# Designing a nanobody against the ribonuclease P protein component

The target is the ribonuclease P protein component from Actinomycetota.

Target sequence: MIDSIRYRWEFAQLRSDGQYRRSGPIGLRWIRDGELPAPRVAFAIGKGVGNAVQRNRIRRRLRELLRSFDQHEQIVPGRYLFIVSQQATTSSFDDLRTHLSRLIGSE

Starting nanobody, numbered sequentially along the chain: EVQLVESGGGLVQTGGSLRLSCTASGSISSFSSMGWYRQVPGTQYELVAGIISGGNIIYEDSVKGRFTISRDNAKNTLYLQMNSLKPEDTGMYYCAGYKASTNTLSWGQGTQVTVSS

In silico complex, binder last:
């Protein structure tokens, strides 16, 4: 199960303190939290990324991929803010899967 | 491994005050951010007050003007001064610190605050 980040303090902490990673058109700020019952995620998709249709499409595709990773227990409990650039709107589903896998994978 | 221990909870009447303390077993300055959280049984925990990197302070709207968070690095202690307490403030209060070097949150065991009407 994947939950959503809701509160201003969660976003503030992630933007200030969260560990940063990037893979292609997707950035990530995240904080590990083993006390969470499920990963909490949010997407920062600015208006410069595309129109409302394009932004909703990329959000939906990324959520679908994250659900798939979670079903295989591949996401460590924590808070994840995904920062989406314009190039993500022209990326294939397989390219997005590869980028997300790199971002949530431990190393 | 830094351990956090809360104290100062208890039973207090509406309008009263309590001061919570959170003492660390190691250097509190190793945390890039720290905060107080509360939980009513059967719910998710929520931030009450936090100090994030750079010293900025965040309060939940319902406690603004009544609660004050502070940190004393020399005493390895985080404080929460709670004034004008209401029955809605009843809950288990937890201290937590984020350590950027390990990307981990460290949590205390909690201290109970009960506000009677």
């Amino acid at each position: 199960m994947i939950d959503s980040i809701r509160y201003r303090w969660e976003f503030a902490q992630l933007r200030s303190d969260g560990q940063y990673r990037r893979s292609g058109p997707i950035g990530l700020r995240w904080i590990r939290d083993g006390e969470l019952p499920a990963p909490r995620v949010a997407f920062a998709i600015g208006k410069g990324v595309g129109n409302a249709v394009q932004r909703n499409r990329i959000r939906r595709r990324l959520r679908e991929l994250l659900r798939s990773f979670d079903q295989h227990e591949q996401i460590v409990p924590g808070r994840y803010l995904f920062i989406v650039s314009q190039q993500a709107t022209t990326s294939s589903f397989d390219d997005l899967r590869t980028h997300l896998s790199r971002l949530i994978g431990s190393e | 491994e830094v351990q956090l221990v809360e104290s100062g909870g208890g039973l207090v009447q509406t309008g009263g005050s309590l001061r919570l303390s959170c003492t660390a077993s190691g250097s509190i300055s190793s945390f890039s951010s720290m905060g107080w959280y509360r939980q009513v049984p059967g719910t998710q925990y929520e931030l009450v007050a936090g100090i994030i990197s750079g010293g900025n302070i965040i309060y939940e709207d319902s406690v603004k003007g009544r609660f004050t968070i502070s940190r004393d690095n020399a005493k390895n202690t985080l404080y929460l001064q709670m004034n004008s307490l209401k029955p809605e403030d009843t809950g288990m209060y937890y201290c937590a610190g984020y350590k950027a070097s390990t990307n981990t949150l460290s949590w205390g065991q909690g201290t109970q605050v009960t506000v009677s009407s």

All structures and outcomes here are computed predictions, plausible but untested by experiment.

1. What does p.Asn103Phe do in the binder's CDR3 loop? Predicted affinity falls sharply. Asn103 rests against target Gln19 and Ile31, whereas the mutant has no reliable placement on the target. A phenyl ring could suit isoleucine, but its bulk, or the loss of the polar amide, may outweigh that.

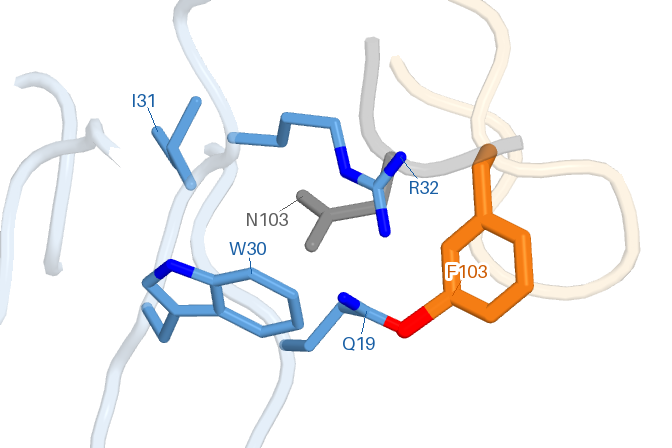
The p.Asn103Phe change near target Gln19 and Ile31, with the old side chain gray, the new one orange and target residues blue. These views use one predicted model apiece and draw its polar contacts as dashes; some don't hold up in repeat predictions, and the text doesn't count them.

2. How does p.Ser33Lys fare in CDR1? The modelled interface deteriorates greatly. Ser33 hydrogen-bonds to target Gln13 and Asp17, and with lysine no dependable binding mode emerges. Although a positive charge could pair with aspartate, lysine is probably too long for a place that serine already reaches.

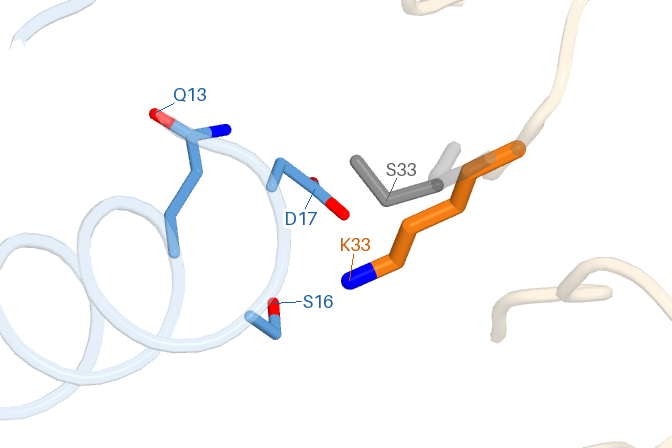
The p.Ser33Lys change beside target Gln13, Ser16 and Asp17.

3. What follows from p.Ile52Leu/p.Ile58Gly/p.Asn103Ser, spanning CDR2 and CDR3? Predicted affinity falls steeply. In the starting binder, Ile52 grazes target Ala12, Ser16 and Asp17, Ile58 leans on target Trp9, and Asn103 meets target Gln19 and Ile31. The mutant cannot be placed with confidence. Glycine removes a hydrophobic partner for the tryptophan, a plausible cost, but no single change can be blamed.

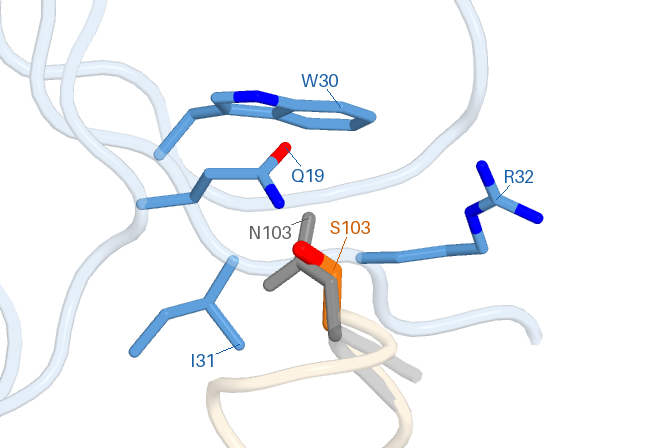
The p.Asn103Ser change, overlaid on the earlier pose near target Gln19 and Ile31.

4. How does CDR3 respond to p.Tyr98Met/p.Thr104Arg/p.Leu105Asp? The modelled interface deteriorates severely. Beforehand, binder Tyr98 lies against target Asp17 and Ile31, binder Thr104 brushes target Arg32, and binder Leu105 covers target Ile31 and Asp33. Afterwards the arrangement is uncertain. Each new charge would sit near a like charge on the target, so repulsion may contribute.

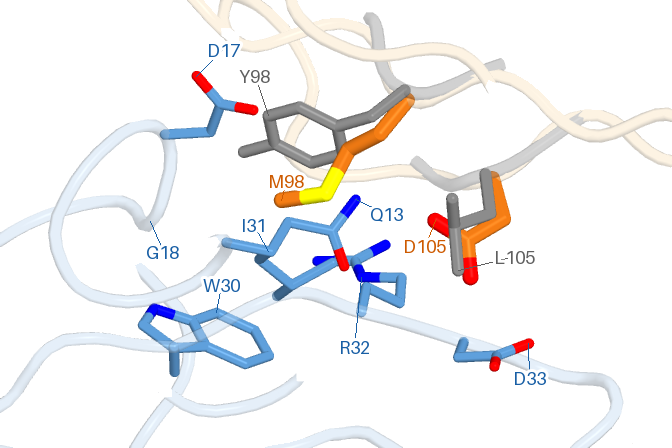
The p.Tyr98Met/p.Leu105Asp changes, overlaid on the earlier pose near target Asp17, Ile31 and Asp33.

5. What about p.Tyr98Arg alone? Predicted affinity falls. The tyrosine's contacts with target Asp17 and Ile31 give way to a poorly defined complex. Arginine could complement the aspartate, but a long, charged side chain may be an awkward neighbor for the isoleucine.

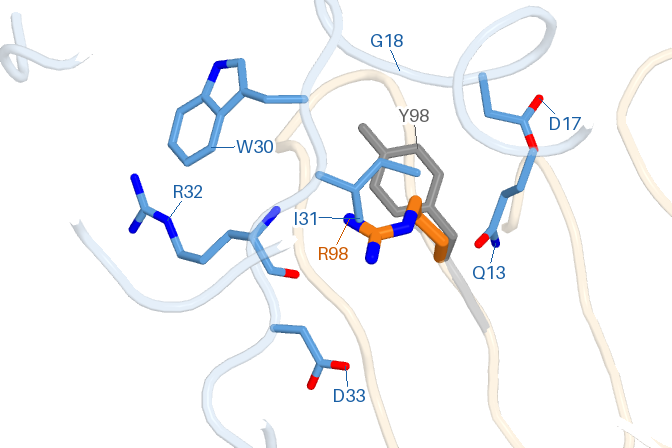
The p.Tyr98Arg change, overlaid on the earlier pose near target Asp17 and Ile31.

6. What is the effect of p.Asn103Trp? There is a large fall in predicted affinity. Where asparagine sits against target Gln19 and Ile31, tryptophan yields no trustworthy fit. Together with the phenylalanine mutant, this suggests that the position accommodates a small amide better than an aromatic ring.

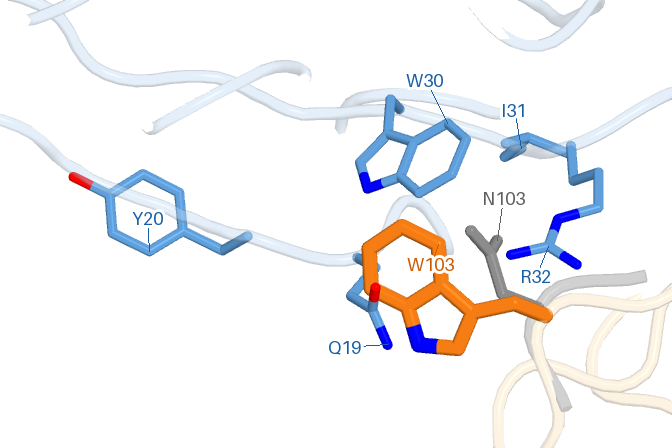
The p.Asn103Trp change, overlaid on the earlier pose near target Gln19, Trp30 and Ile31.

7. Where does p.Ser32Asn/p.Ser33Gln/p.Ser53Asp, in CDR1 and CDR2, lead? The modelled interface deteriorates markedly. Originally all three serines lie near target Asp17: Ser33 bonds to it and to target Gln13, while the others only skim the surface. The mutant has no settled position. Larger side chains may crowd this patch, and the added acid may repel Asp17, though these effects are not separated.

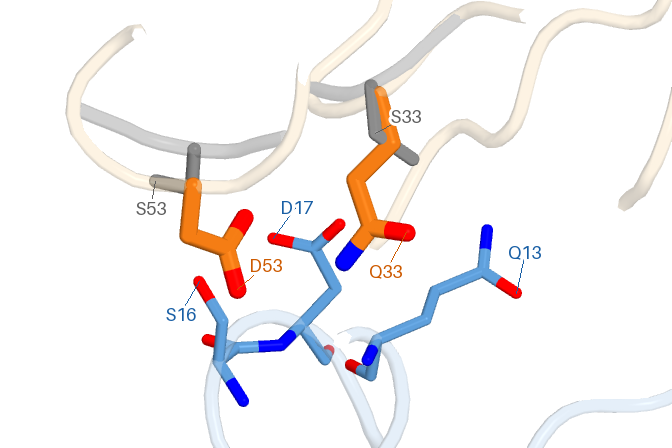
The p.Ser33Gln/p.Ser53Asp changes, overlaid on the earlier pose near target Gln13, Ser16 and Asp17.

8. What does p.Leu105Asp do by itself? Predicted affinity falls a long way. Leucine lies against target Ile31 and Asp33, and with aspartate the binder's placement becomes unreliable. Trading a hydrophobic surface for a negative charge beside another acid is the likely cost, and it could be enough to explain mutant 4.

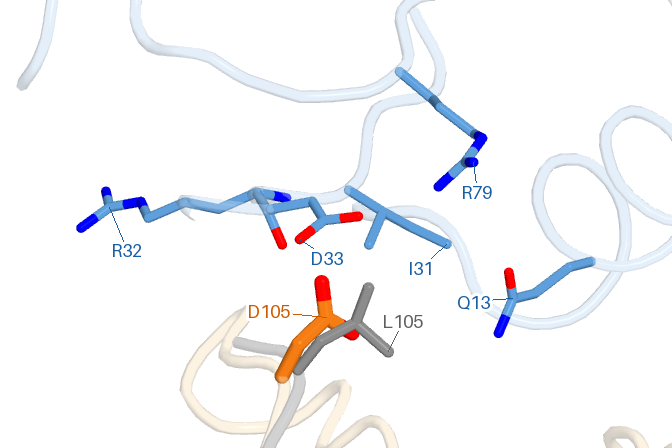
The p.Leu105Asp change, overlaid on the earlier pose near target Ile31 and Asp33.

9. How does p.Tyr98Ile fare? The modelled interface improves greatly. Isoleucine keeps the tyrosine's contacts with target Asp17 and Ile31 and adds target Gln13. Elsewhere, binder Ser32 gains a hydrogen bond to target Asp17, while target Ser16 gains packing from binder Ile52 and a hydrogen bond from the backbone of binder Ser53. A more compact hydrophobic residue seems to let the neighboring loops settle closer. This mutant becomes the best design so far.

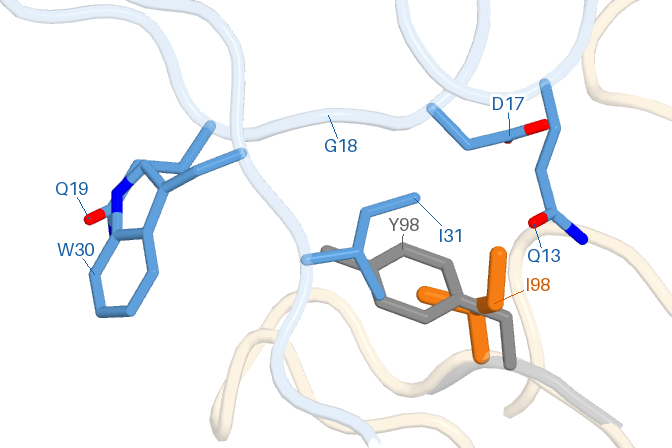
The p.Tyr98Ile change among target Gln13, Asp17 and Ile31.

10. What happens when p.Ser32Lys/p.Ser33Thr/p.Leu105Phe is added to that design? Predicted affinity falls sharply. Binder Lys32 and Thr33 still hydrogen-bond to target Asp17, the lysine to its backbone. Binder Phe105 retains leucine's contacts with target Arg32 and Asp33 and also reaches target Gln13 and Ile31. However, binder Tyr45 and Ile52 stop packing against target Glu35 and Ser16, respectively, and binder Asn103 loses its bond to the backbone of target Gln19. The added bulk may make local contacts at the expense of the wider fit.

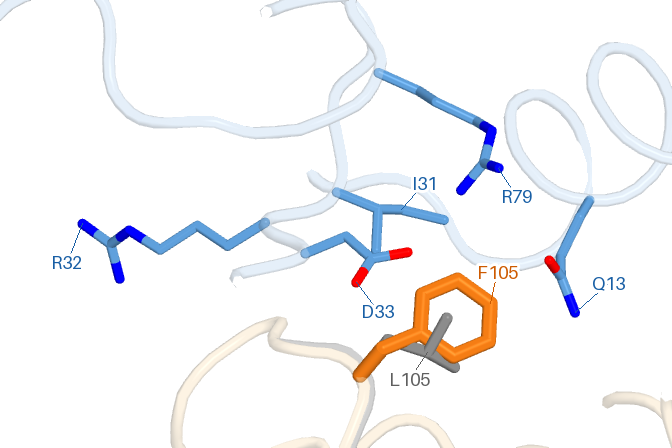
The p.Leu105Phe change near target Gln13, Ile31, Arg32 and Asp33.

11. What comes of p.Thr104Ser in CDR3? The modelled interface deteriorates. Both threonine and serine rest against target Arg32, so the contacts do not explain why losing a methyl group matters.

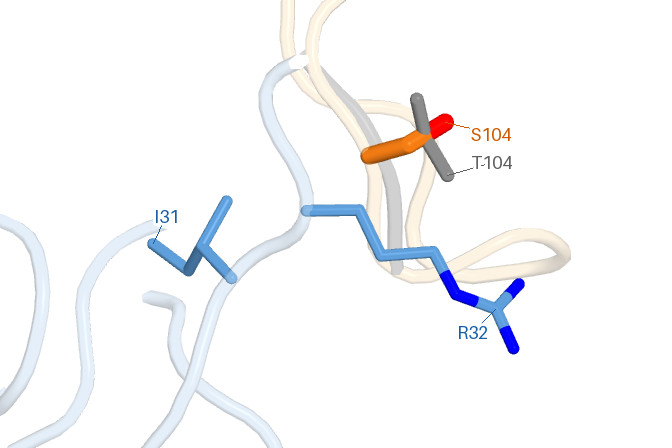
The p.Thr104Ser change beside target Ile31 and Arg32.

12. And what comes of p.Ile98Val? Predicted affinity rises. Valine keeps target Gln13 and Ile31 but no longer packs against Asp17. Binder Ser33 gains a hydrogen bond to target Gln13, and the binder's framework Tyr37 switches its bond from that glutamine to target Trp9. Binder Ser32 trades its bond to target Asp17 for packing, and the backbone of binder Ser53 releases target Ser16. With gains and losses mixed, a better fit for the smaller side chain is only an inference. Val98 is carried forward.

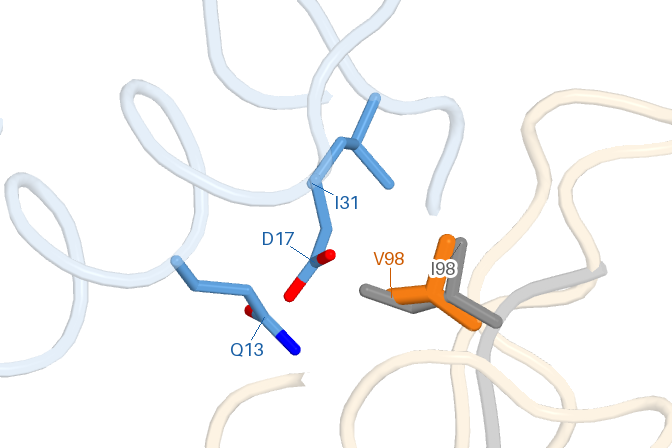
The p.Ile98Val change among target Gln13, Asp17 and Ile31.

13. How does the best design so far respond to p.Ser33Asn? Its modelled interface deteriorates severely. Serine bonds to target Gln13 and Asp17, while the mutant finds no convincing orientation. Asparagine can also form hydrogen bonds, so size and geometry probably matter here as well as polarity.

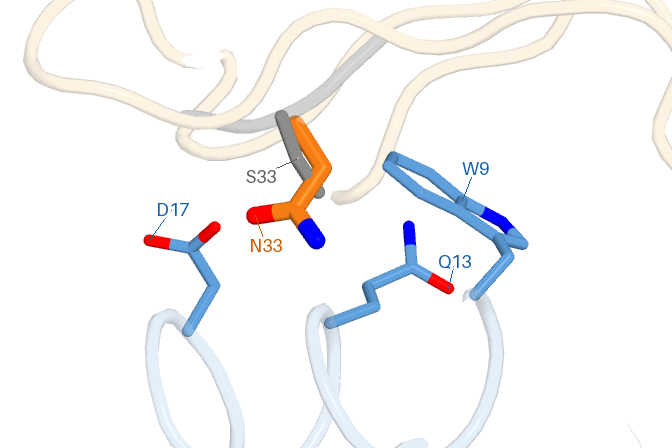
The p.Ser33Asn change, overlaid on the earlier pose near target Gln13 and Asp17.

14. What does p.Leu105Ala do? Predicted affinity falls steeply. Like leucine, alanine touches target Asp33 and makes a backbone-to-backbone hydrogen bond with target Arg32. The losses appear elsewhere: binder Ser32 no longer packs against target Asp17, and binder Ser33 and Tyr37 lose their bonds to target Gln13 and Trp9, respectively. Leucine's bulk may help hold the whole binder at a suitable angle.

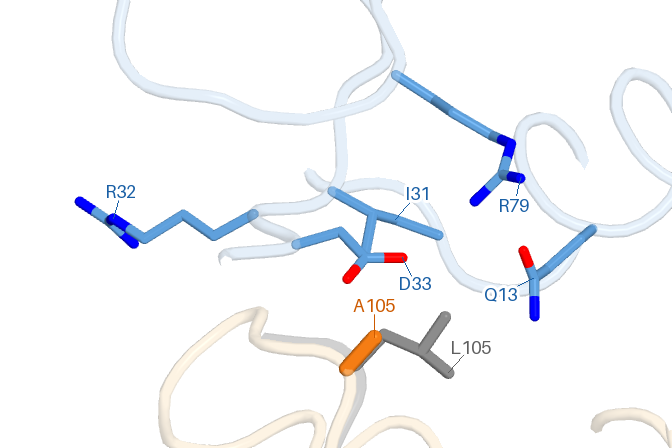
The p.Leu105Ala change near target Ile31, Arg32 and Asp33.

15. What is the effect of p.Ile52Gln in CDR2? The modelled interface deteriorates. Isoleucine sits against target Trp9 and Ser16, whereas glutamine only grazes target Ala12, Gln13 and Ser16. The contacts lost in mutant 14 disappear again, although binder Tyr37 now bonds to target Gln13 and binder Val98 reaches target Asp17. This helical surface appears to prefer a hydrophobic partner.

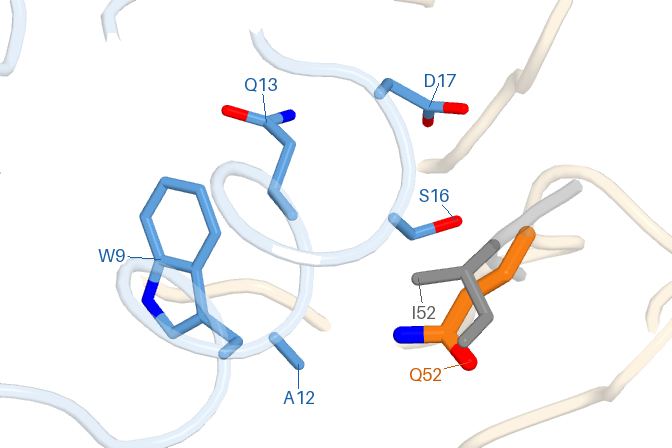
The p.Ile52Gln change near target Trp9, Ala12, Gln13 and Ser16.

16. What follows from p.Ile52Leu/p.Asn56Glu/p.Ala100Pro? Predicted affinity rises. Leu52 keeps target Trp9 and Ser16 and extends its packing to Ala12 and Gln13. Also in CDR2, Glu56 forms a salt bridge with target Arg8, where asparagine had no lasting contact. Position 100 in CDR3 makes no stable contact before or after, and binder Ser53 loses a backbone bond to target Asp17. Broader packing and charge pairing plausibly help, but none of the changes is tested alone. All three are kept.

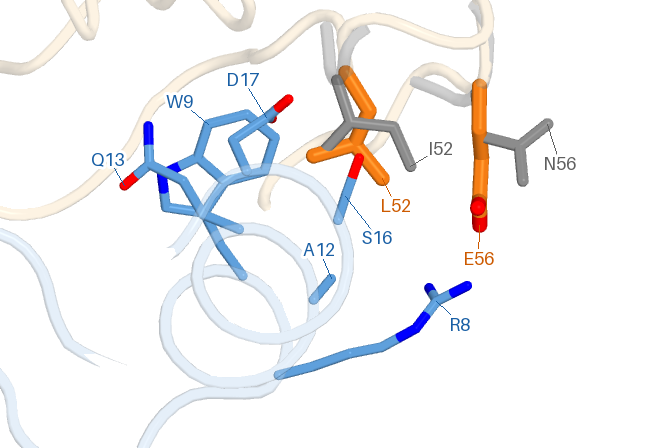
The p.Ile52Leu/p.Asn56Glu changes near target Arg8, Trp9, Ala12, Gln13 and Ser16.

The best design overall is mutant 16, which differs from the start by p.Ile52Leu/p.Asn56Glu/p.Tyr98Val/p.Ala100Pro. Its interface is modelled with confidence and is greatly improved over the starting one.

Final sequence: EVQLVESGGGLVQTGGSLRLSCTASGSISSFSSMGWYRQVPGTQYELVAGILSGGEIIYEDSVKGRFTISRDNAKNTLYLQMNSLKPEDTGMYYCAGVKPSTNTLSWGQGTQVTVSS

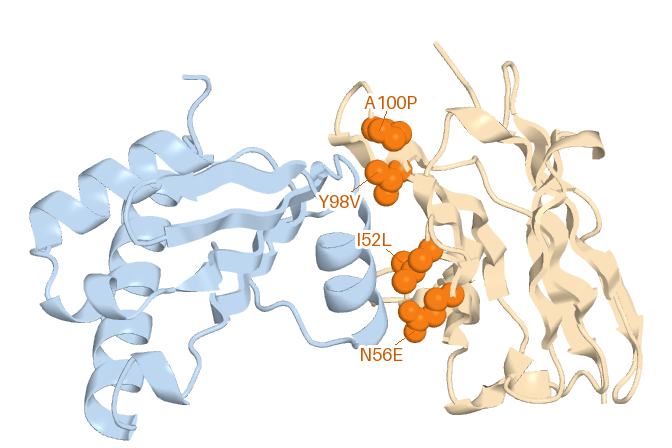
The whole final complex, with the target pale blue, the binder pale orange and side chains that differ from the start as orange spheres.

Against this target, the predictions favor a compact, branched hydrophobic residue at binder position 98, facing target Gln13 and Ile31, with valine ahead of isoleucine and both well ahead of tyrosine. Along the target's helical surface, they favor a small serine at binder position 33 for Gln13 and Asp17, an aliphatic residue at 52, and possibly an acid at 56 opposite target Arg8. Binder Tyr37, Leu47 and Ile58 surround target Trp9.

Along the target's strands, the predictions favor keeping binder Asn103, which bonds to the backbone of target Gln19, Trp30 and Arg32, together with binder Thr104 and Leu105. The binder's framework Gln44 and Trp107 add hydrogen bonds to target Arg40 and Asp33, respectively, though neither is varied here. The binder changes predicted to be worth avoiding are larger residues at 33, glutamine at 52, arginine at 98, aromatic rings at 103, serine at 104, and an acidic or very small side chain at 105.